The target is a GntR-family regulatory protein from Actinomycetes, possibly just one domain of it: MVDEMSPVAFYVQLADLLAKQIEEEKLKPRQPVPSESQLQQQYGVSRGTVRAAIRLLRERGLVVTFTGRGTYVADRK

The starting design is a 75-residue minibinder: SAAGQNRLVEAFDDLPERDSEFVDELLVRLHRIGEDVTPRQIRDTFRELAREKPISAAFARRFDRWIRAEIAAAQ

In silico complex, binder last:
């Protein structure tokens, strides 16, 4: 869950939570990341928060988005 | 502050895809600045990004109204 009292923005908190799951292989390489709708429901955050979190994960190289196919955990290097 | 970034996300959660992609990138850039970004830093970062990527006139006007209110409230 995101912490409303934290000095860290919600989308950064969500990105960090998902990054940790990827790092721990709870989300495995080449597996789909939960949909925007699923993440909104799971974490109780807005669509904009989810979008920004996924964008941050892409900038970090942790996920890859394929237009029309979804977002997937990136391969390990 | 994080409160400002959270308000930005909520204020612009209903944009068409192209303008939403602009907001997503804006937030990434603000994150690189730090956790305590000011409304003025948000405005300046918006302006820098807008030189690189086109945005709709409607979004530009909404953002201008929103950021002016944010700067005024931060007095």
């Amino acid at each position: 869950m995101v912490d409303e009292m934290s000095p860290v923005a919600f989308y950064v908190q969500l990105a960090d939570l998902l990054a940790k799951q990827i790092e721990e292989e709870k989300l495995k390489p080449r597996q789909p990341v939960p949909s925007e709708s699923q993440l909104q429901q799971q974490y109780g955050v807005s669509r904009g928060t989810v979008r920004a979190a996924i964008r941050l994960l892409r900038e970090r190289g942790l996920v890859v988005t394929f237009t029309g196919r979804g977002t997937y955990v990136a391969d390990r290097k | 502050s994080a409160a400002g970034q959270n308000r930005l996300v909520e204020a612009f959660d209903d944009l068409p895809e192209r303008d939403s992609e602009f907001v997503d990138e804006l937030l990434v850039r603000l994150h690189r600045i730090g956790e305590d970004v000011t409304p003025r830093q948000i405005r300046d970062t918006f302006r820098e990004l807008a030189r690189e990527k086109p945005i709709s006139a409607a979004f530009a006007r909404r953002f201008d109204r929103w950021i002016r209110a944010e700067i005024a409230a931060a007095q």

The site combines the target's largely nonpolar stretch from P7 to V12 with a mostly helical segment from S46 to R60. There, R47, R51, R55 and E59 supply charge around the small G48 and A52 and the hydrophobic L56. The binder meets this surface mainly with its first two helices.

All structures and outcomes here come from computational prediction and assessment of the interface, not from measurement. Each variant is compared with its parent, the best design so far.

## E25Y and L27W

In binder helix 2, E25 forms a salt bridge with target R55, while L27 rests against target Y11 and hydrogen-bonds to it through the backbone. Should a variant with E25Y and L27W bind worse than the parent?

Yes, it is predicted to bind far worse, and no reliable bound arrangement emerges. The large rings may crowd the interface, though neither edit can be blamed alone.

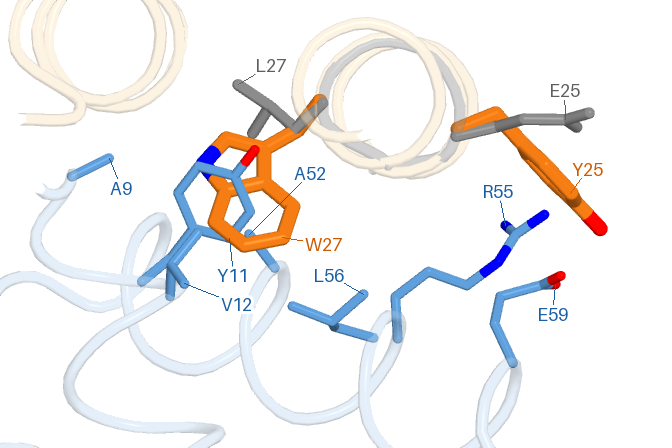
E25Y and L27W laid onto the parent's pose, with old side chains gray, new ones orange, and target residues, including Y11 and R55, blue. Throughout, dashed lines are the polar contacts of just the one model drawn; the text follows the consensus of the predictions, so the two can differ.

## E17A and E25A

Binder E17 and E25, both in helix 2, pair with target R51 and R55 respectively. Does trimming them with E17A and E25A help or harm binding?

Neither, really: predicted binding is about the same, and the parent stays. Both salt bridges vanish, as does binder Q5's hydrogen bond to target Y11, while binder A2 gains a backbone bond to target P7. These bridges seem dispensable, perhaps because binder D24 still engages both arginines.

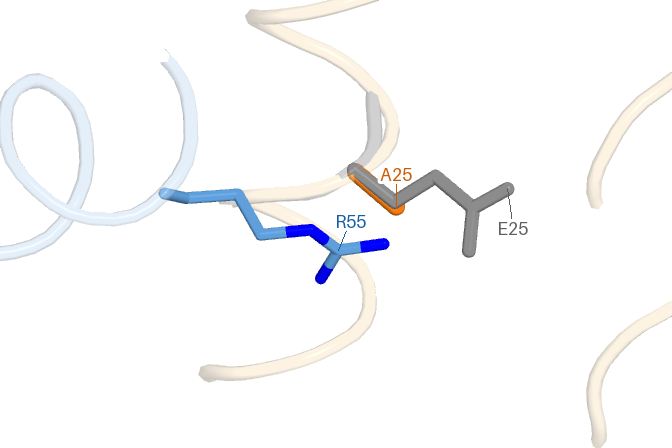
E25A beside target R55.

## G4L

Binder G4 sits in helix 1 with no lasting target contact. If the G4L variant were built, would it beat the parent?

Most likely, yes, and by a large predicted margin, so G4L is carried forward. The leucine makes no lasting contact either, but binder Q5 now packs against target Y11 and binder L27 against target A52. Binder K53 no longer sits near the like charge of target R55, and binder A2 leaves target A9. Leucine favors helices far more than glycine does, so it may act by steadying helix 1.

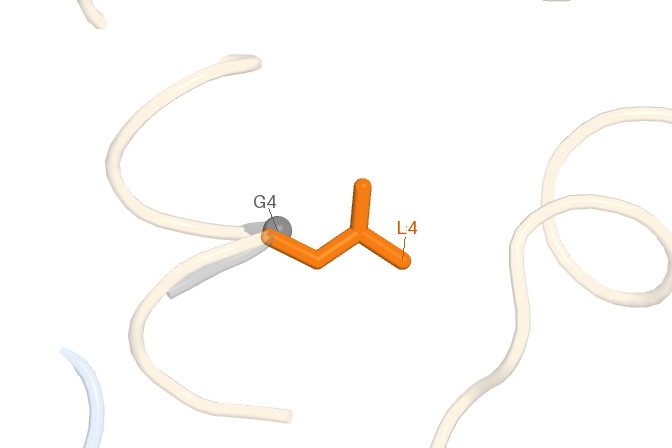
G4L, with no target residue near enough to be drawn.

## E17L and E25S

Binder E17 pairs with target R51, and binder E25 pairs with target R55 while lying near the similarly charged target E59. Do E17L and E25S weaken or strengthen binding?

They weaken it greatly in the prediction. The leucine only grazes target R51, and the serine hydrogen-bonds to target R55. Since alanines at both positions are tolerated in the starting design, the lost salt bridges do not readily explain this drop.

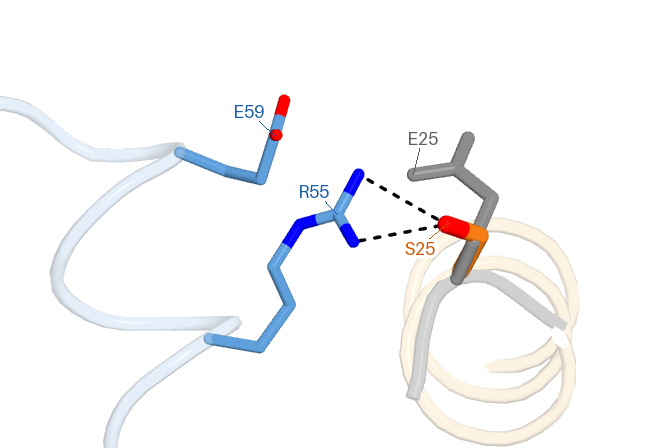
E25S beside target R55 and E59.

## D13S and E17V

Binder D13, in the loop after helix 1, hydrogen-bonds to the backbone of target G48, and binder E17 pairs with target R51. If D13S and E17V were made, would binding suffer?

Yes, it is expected to suffer. The serine only brushes target R47, G48 and R51, the valine holds no contact, and binder L27 leaves target A52. Losing the loop's backbone anchor is a plausible cause, but the valine may contribute.

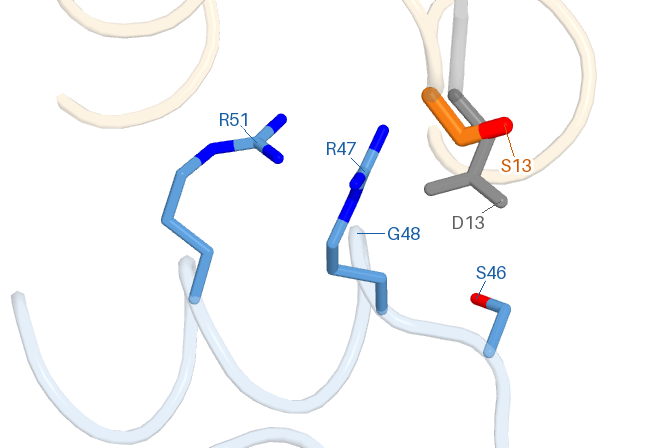
D13S beside target S46, R47, G48 and R51.

## Q5I and D13T

Binder Q5, in helix 1, lies against target Y11 and hydrogen-bonds to it, while binder D13 holds the backbone of target G48. Should we expect Q5I with D13T to bind worse than the parent?

Yes, modelled binding is worse. The threonine keeps the backbone bond, and the isoleucine touches target A9 and Y11 but cannot hydrogen-bond with its side chain. Binder L27 loses target A52, and binder V28 and H31 lose target L56, suggesting that helix 2 sits less snugly.

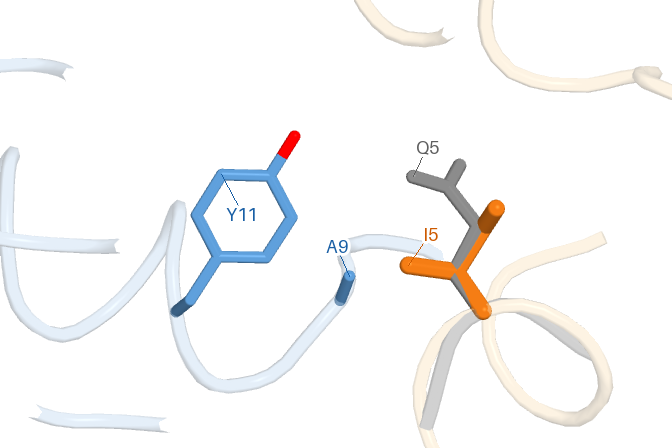
Q5I beside target A9 and Y11.

## D24W and H31Y

In binder helix 2, D24 lies against target R51 and R55, forming a salt bridge with the former, and H31 touches target V12 and L56. Do D24W and H31Y help or harm?

They harm predicted binding. The tryptophan covers target R51, A52 and R55, the tyrosine adds a hydrogen bond to target R60, and binder E21 pairs with target R55. These gains apparently fail to repay the loss of the D24 bridge, binder D13's bond to target G48, and binder L27's contact with target A52.

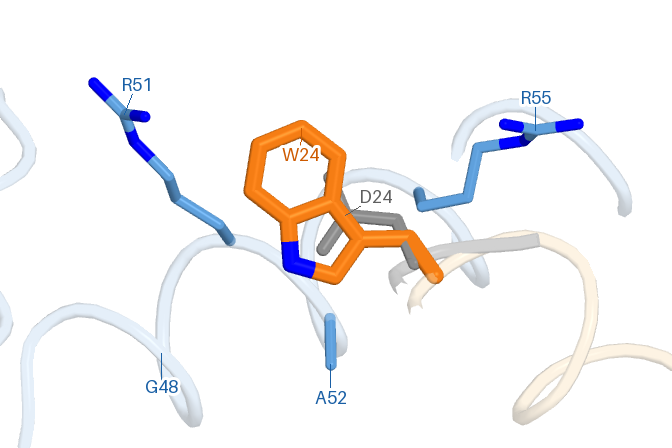
D24W beside target R51, A52 and R55.

## S20E

Binder S20, in helix 2, only just reaches target R51. Would an S20E variant outdo the parent?

Probably not; it is predicted to fall short. The glutamate forms salt bridges with target R47 and R51, but binder E17 loses its own bridge to that same R51. The acids may compete for one arginine, so the added charge need not add grip.

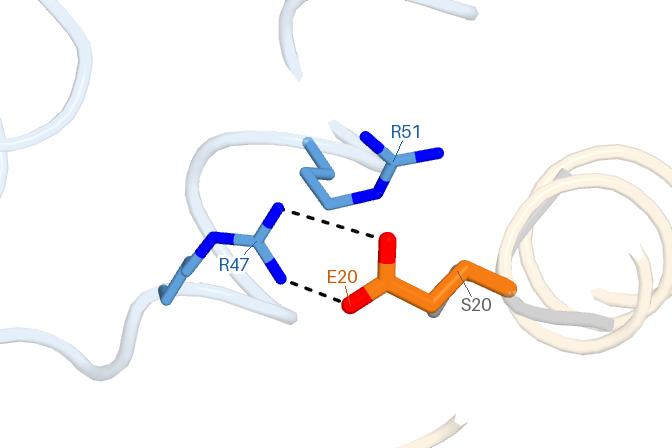
S20E beside target R47 and R51.

## A2G and K53L

Binder A2, at the start of helix 1, touches target P7 and V8, while binder K53 lies in a loop without a lasting target contact. Do A2G and K53L weaken or strengthen binding?

They strengthen it in the prediction, and both join G4L in the parent. The glycine trades packing for a backbone-to-backbone hydrogen bond with target P7. The leucine holds no target contact, and binder E25 stops packing against target R55 but keeps its salt bridge. Glycine may let the backbones approach, and removing a positive charge may suit this arginine-rich site, but the two effects cannot be separated.

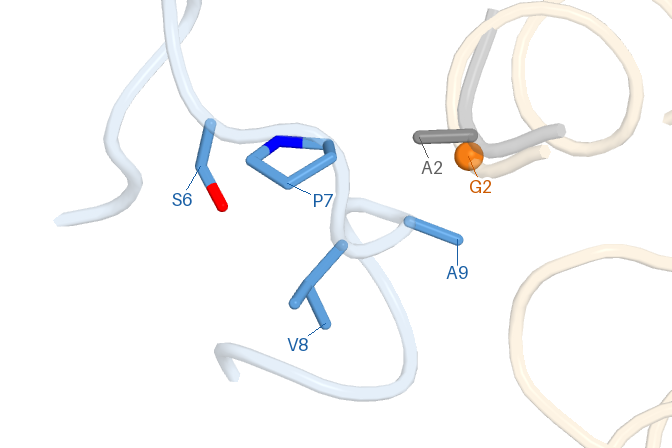
A2G beside target P7, V8 and A9.

## N6A

Binder N6, in helix 1, rests on target F10 and hydrogen-bonds to its backbone. Would binding suffer with N6A?

Yes, predicted binding suffers greatly, and the binder cannot be placed with confidence. Alanine lacks the amide that makes this bond, which suggests that the asparagine anchors helix 1.

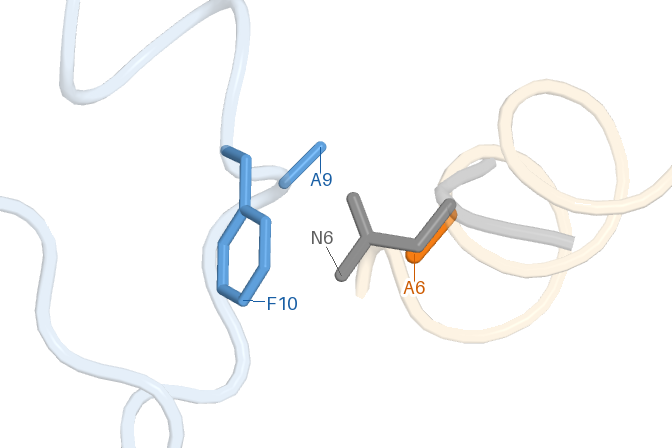
N6A beside target A9 and F10.

## H31I

Binder H31 lies against the hydrophobic target residues V12 and L56. Should the H31I variant bind worse than the parent?

Yes, it is computed to bind worse. Isoleucine keeps both contacts and adds target Y11, but binder Q5 loses its hold on that tyrosine and binder R32 loses its salt bridge to target E59. The branched side chain may gain its packing at its neighbors' expense.

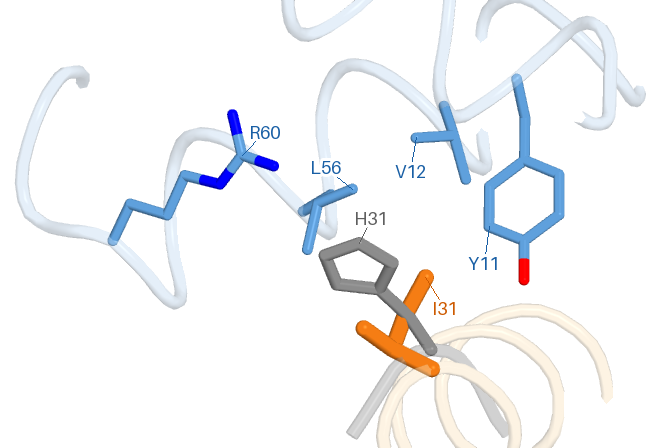
H31I beside target Y11, V12 and L56.

## D24E and L27H

Binder D24 pairs with target R51, and binder L27 nestles against target Y11 and A52, its backbone bonded to the tyrosine. Is D24E with L27H a help or a harm?

It does large harm to predicted binding. The glutamate keeps the aspartate's contacts, and the histidine touches both of the leucine's partners and hydrogen-bonds to target Y11. Binder Q5 loses its bond to that tyrosine, while binder V9 and E10 gain contacts with target Y11 and S46 respectively. These changes hardly explain the drop; a polar ring in a nonpolar spot or an overlong acid could be responsible.

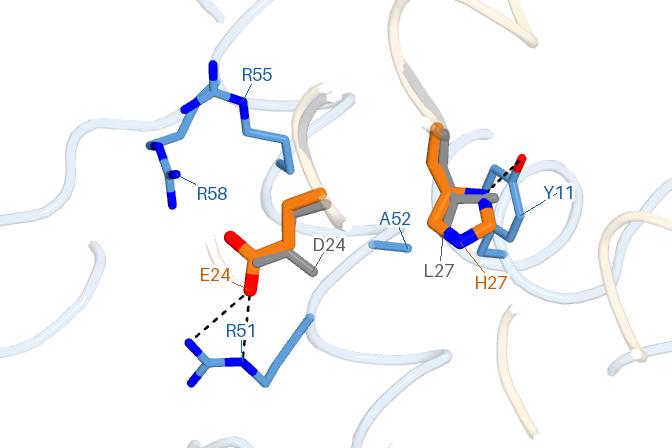
D24E and L27H beside target Y11, R51, A52 and R55.

## D24Y and H31L

Binder D24 meets target R51 and R55, and binder H31 meets target V12 and L56. Built with D24Y and H31L, would the variant beat the parent?

Probably not; its modelled binding is weaker. The new side chains keep the old packing and add target A52 and Y11 respectively, and binder E10 bonds to target S46. However, target R51 loses its bridges to binder D24 and E17, and binder Q5 lets go of target Y11. Extra packing again seems a poor trade for polar contacts.

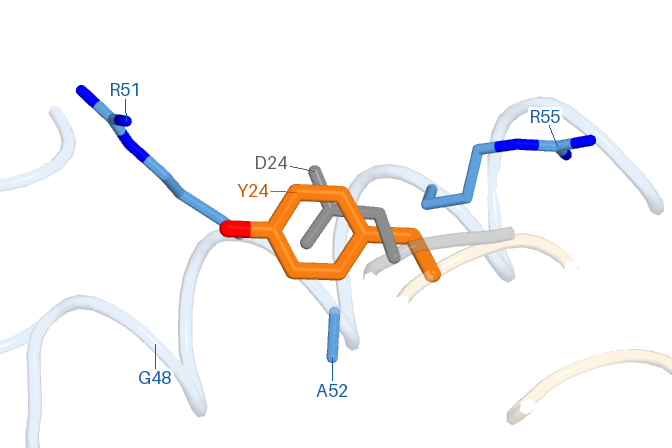
D24Y beside target R51, A52 and R55.

## N6M

Binder N6 both packs against target F10 and bonds to its backbone. Does N6M, with its longer nonpolar side chain, weaken or strengthen binding?

It sharply weakens predicted binding, leaving no dependable model of the complex. With alanine and methionine both faring so poorly, the position probably needs the amide's hydrogen bond rather than bulk.

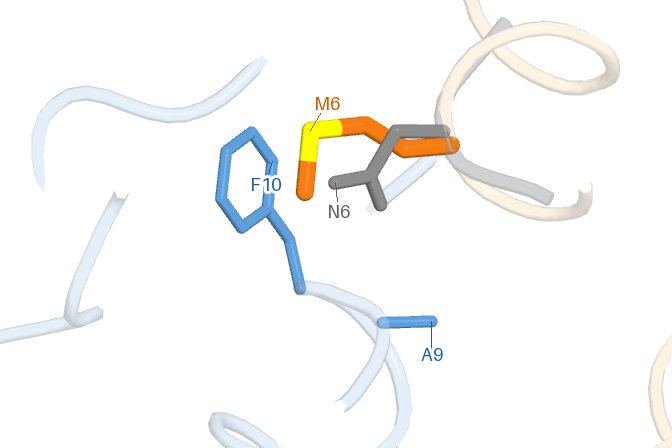
N6M laid onto the parent's pose, beside target A9 and F10.

## D24G

Binder D24 sets its negative charge beside target R51 and R55. If D24G removed that side chain, would binding suffer?

Yes, it is expected to. Glycine loses target R51 and scarcely reaches target R55, which now pairs with binder E21, and binder Q5 loses its bond to target Y11. This lone edit suggests that the aspartate matters, although glycine may also loosen the helix.

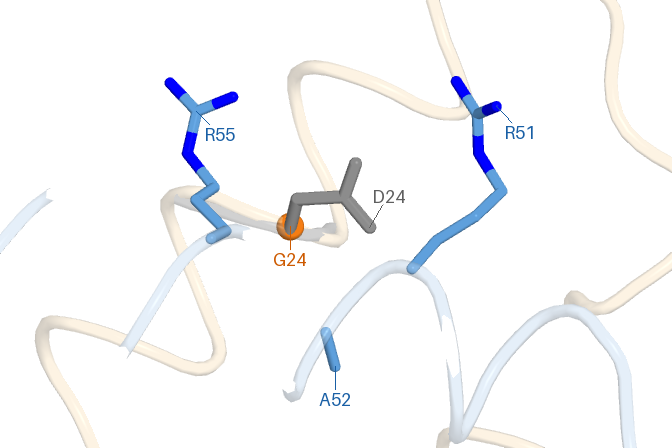
D24G beside target R51, A52 and R55.

## L27E

Binder L27 fills the space beside target Y11 and A52. Should L27E leave the binder worse off than the parent?

Yes, predicted binding is far worse, with no trustworthy placement on the target. Burying a charge against this largely nonpolar patch is probably costly, despite the arginines nearby.

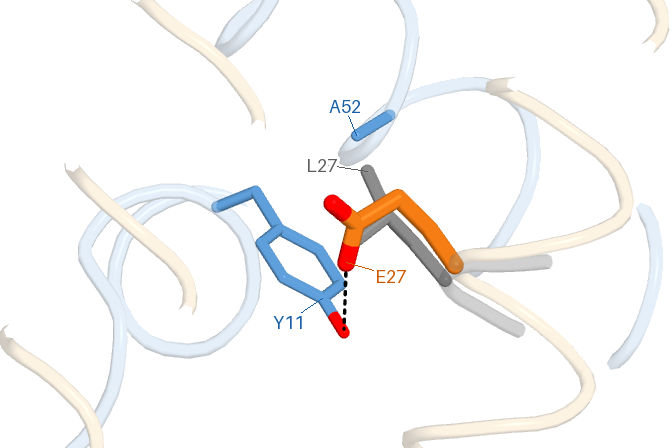
L27E beside target Y11 and A52.

## S1Y and L27I

Binder S1, at the chain's tip, grazes target P7, and binder L27 sits against target Y11 and A52. Do S1Y and L27I help or harm?

They greatly harm computed binding, and the bound arrangement becomes uncertain. Isoleucine branches closer to the backbone than leucine, so shape may matter as well as hydrophobicity, but the new tyrosine could also be responsible.

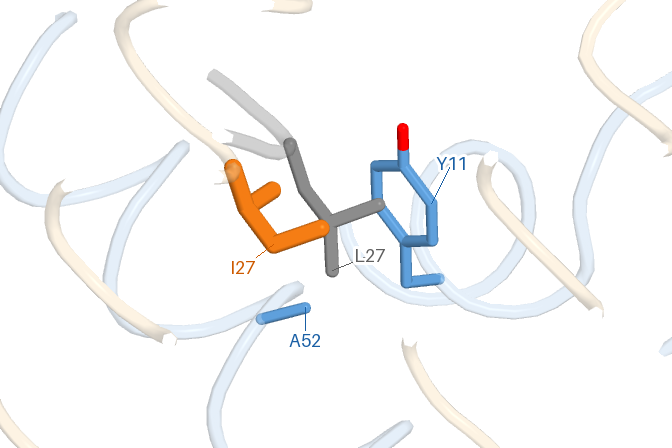
L27I beside target Y11 and A52.

## E17Q and V28A

In binder helix 2, E17 pairs with target R51, and V28 touches target R55, L56 and E59. Would a variant with E17Q and V28A beat the parent?

Probably not; they are predicted to be about even, and the parent stays. The glutamine holds no contact, the alanine keeps only target R55, and binder Q5 loses its bond to target Y11. The lost contacts appear to contribute little on balance.

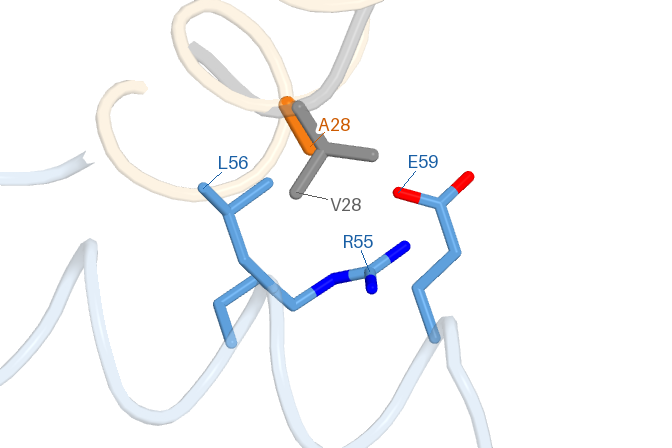
V28A beside target R55, L56 and E59.

## What the predictions favor

The best design carries A2G, G4L and K53L. It has a confidently modelled interface and is predicted to bind far better than the start.

Its sequence is: SGALQNRLVEAFDDLPERDSEFVDELLVRLHRIGEDVTPRQIRDTFRELARELPISAAFARRFDRWIRAEIAAAQ

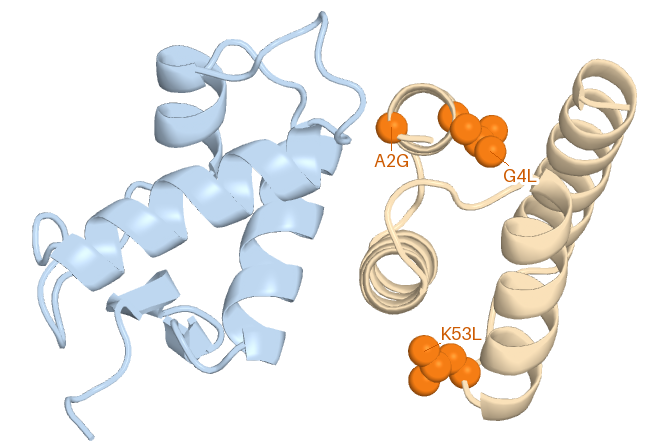
The whole final complex, with the target pale blue, the binder pale orange, and the side chains that differ from the start as orange spheres.

The predictions point most clearly to two binder anchors: asparagine at 6, bonding to the backbone of target F10, and leucine at 27, fitting against target Y11 and A52. They also favor a short acid at binder position 24, facing target R51 and R55, and histidine at 31, against target V12 and L56. Binder Q5 and D13 look worth keeping, though they change only in paired edits. Binder positions 17, 25 and 28 tolerate some substitutions, but not every combination.

The predicted gains come from outside this core: a helix-favoring leucine at 4, and glycine at 2 together with leucine at 53. The predictions argue against removing the amide at 6, putting a charge at 27, adding an acid at 20, or trading polar contacts for bulk at 24 and 31.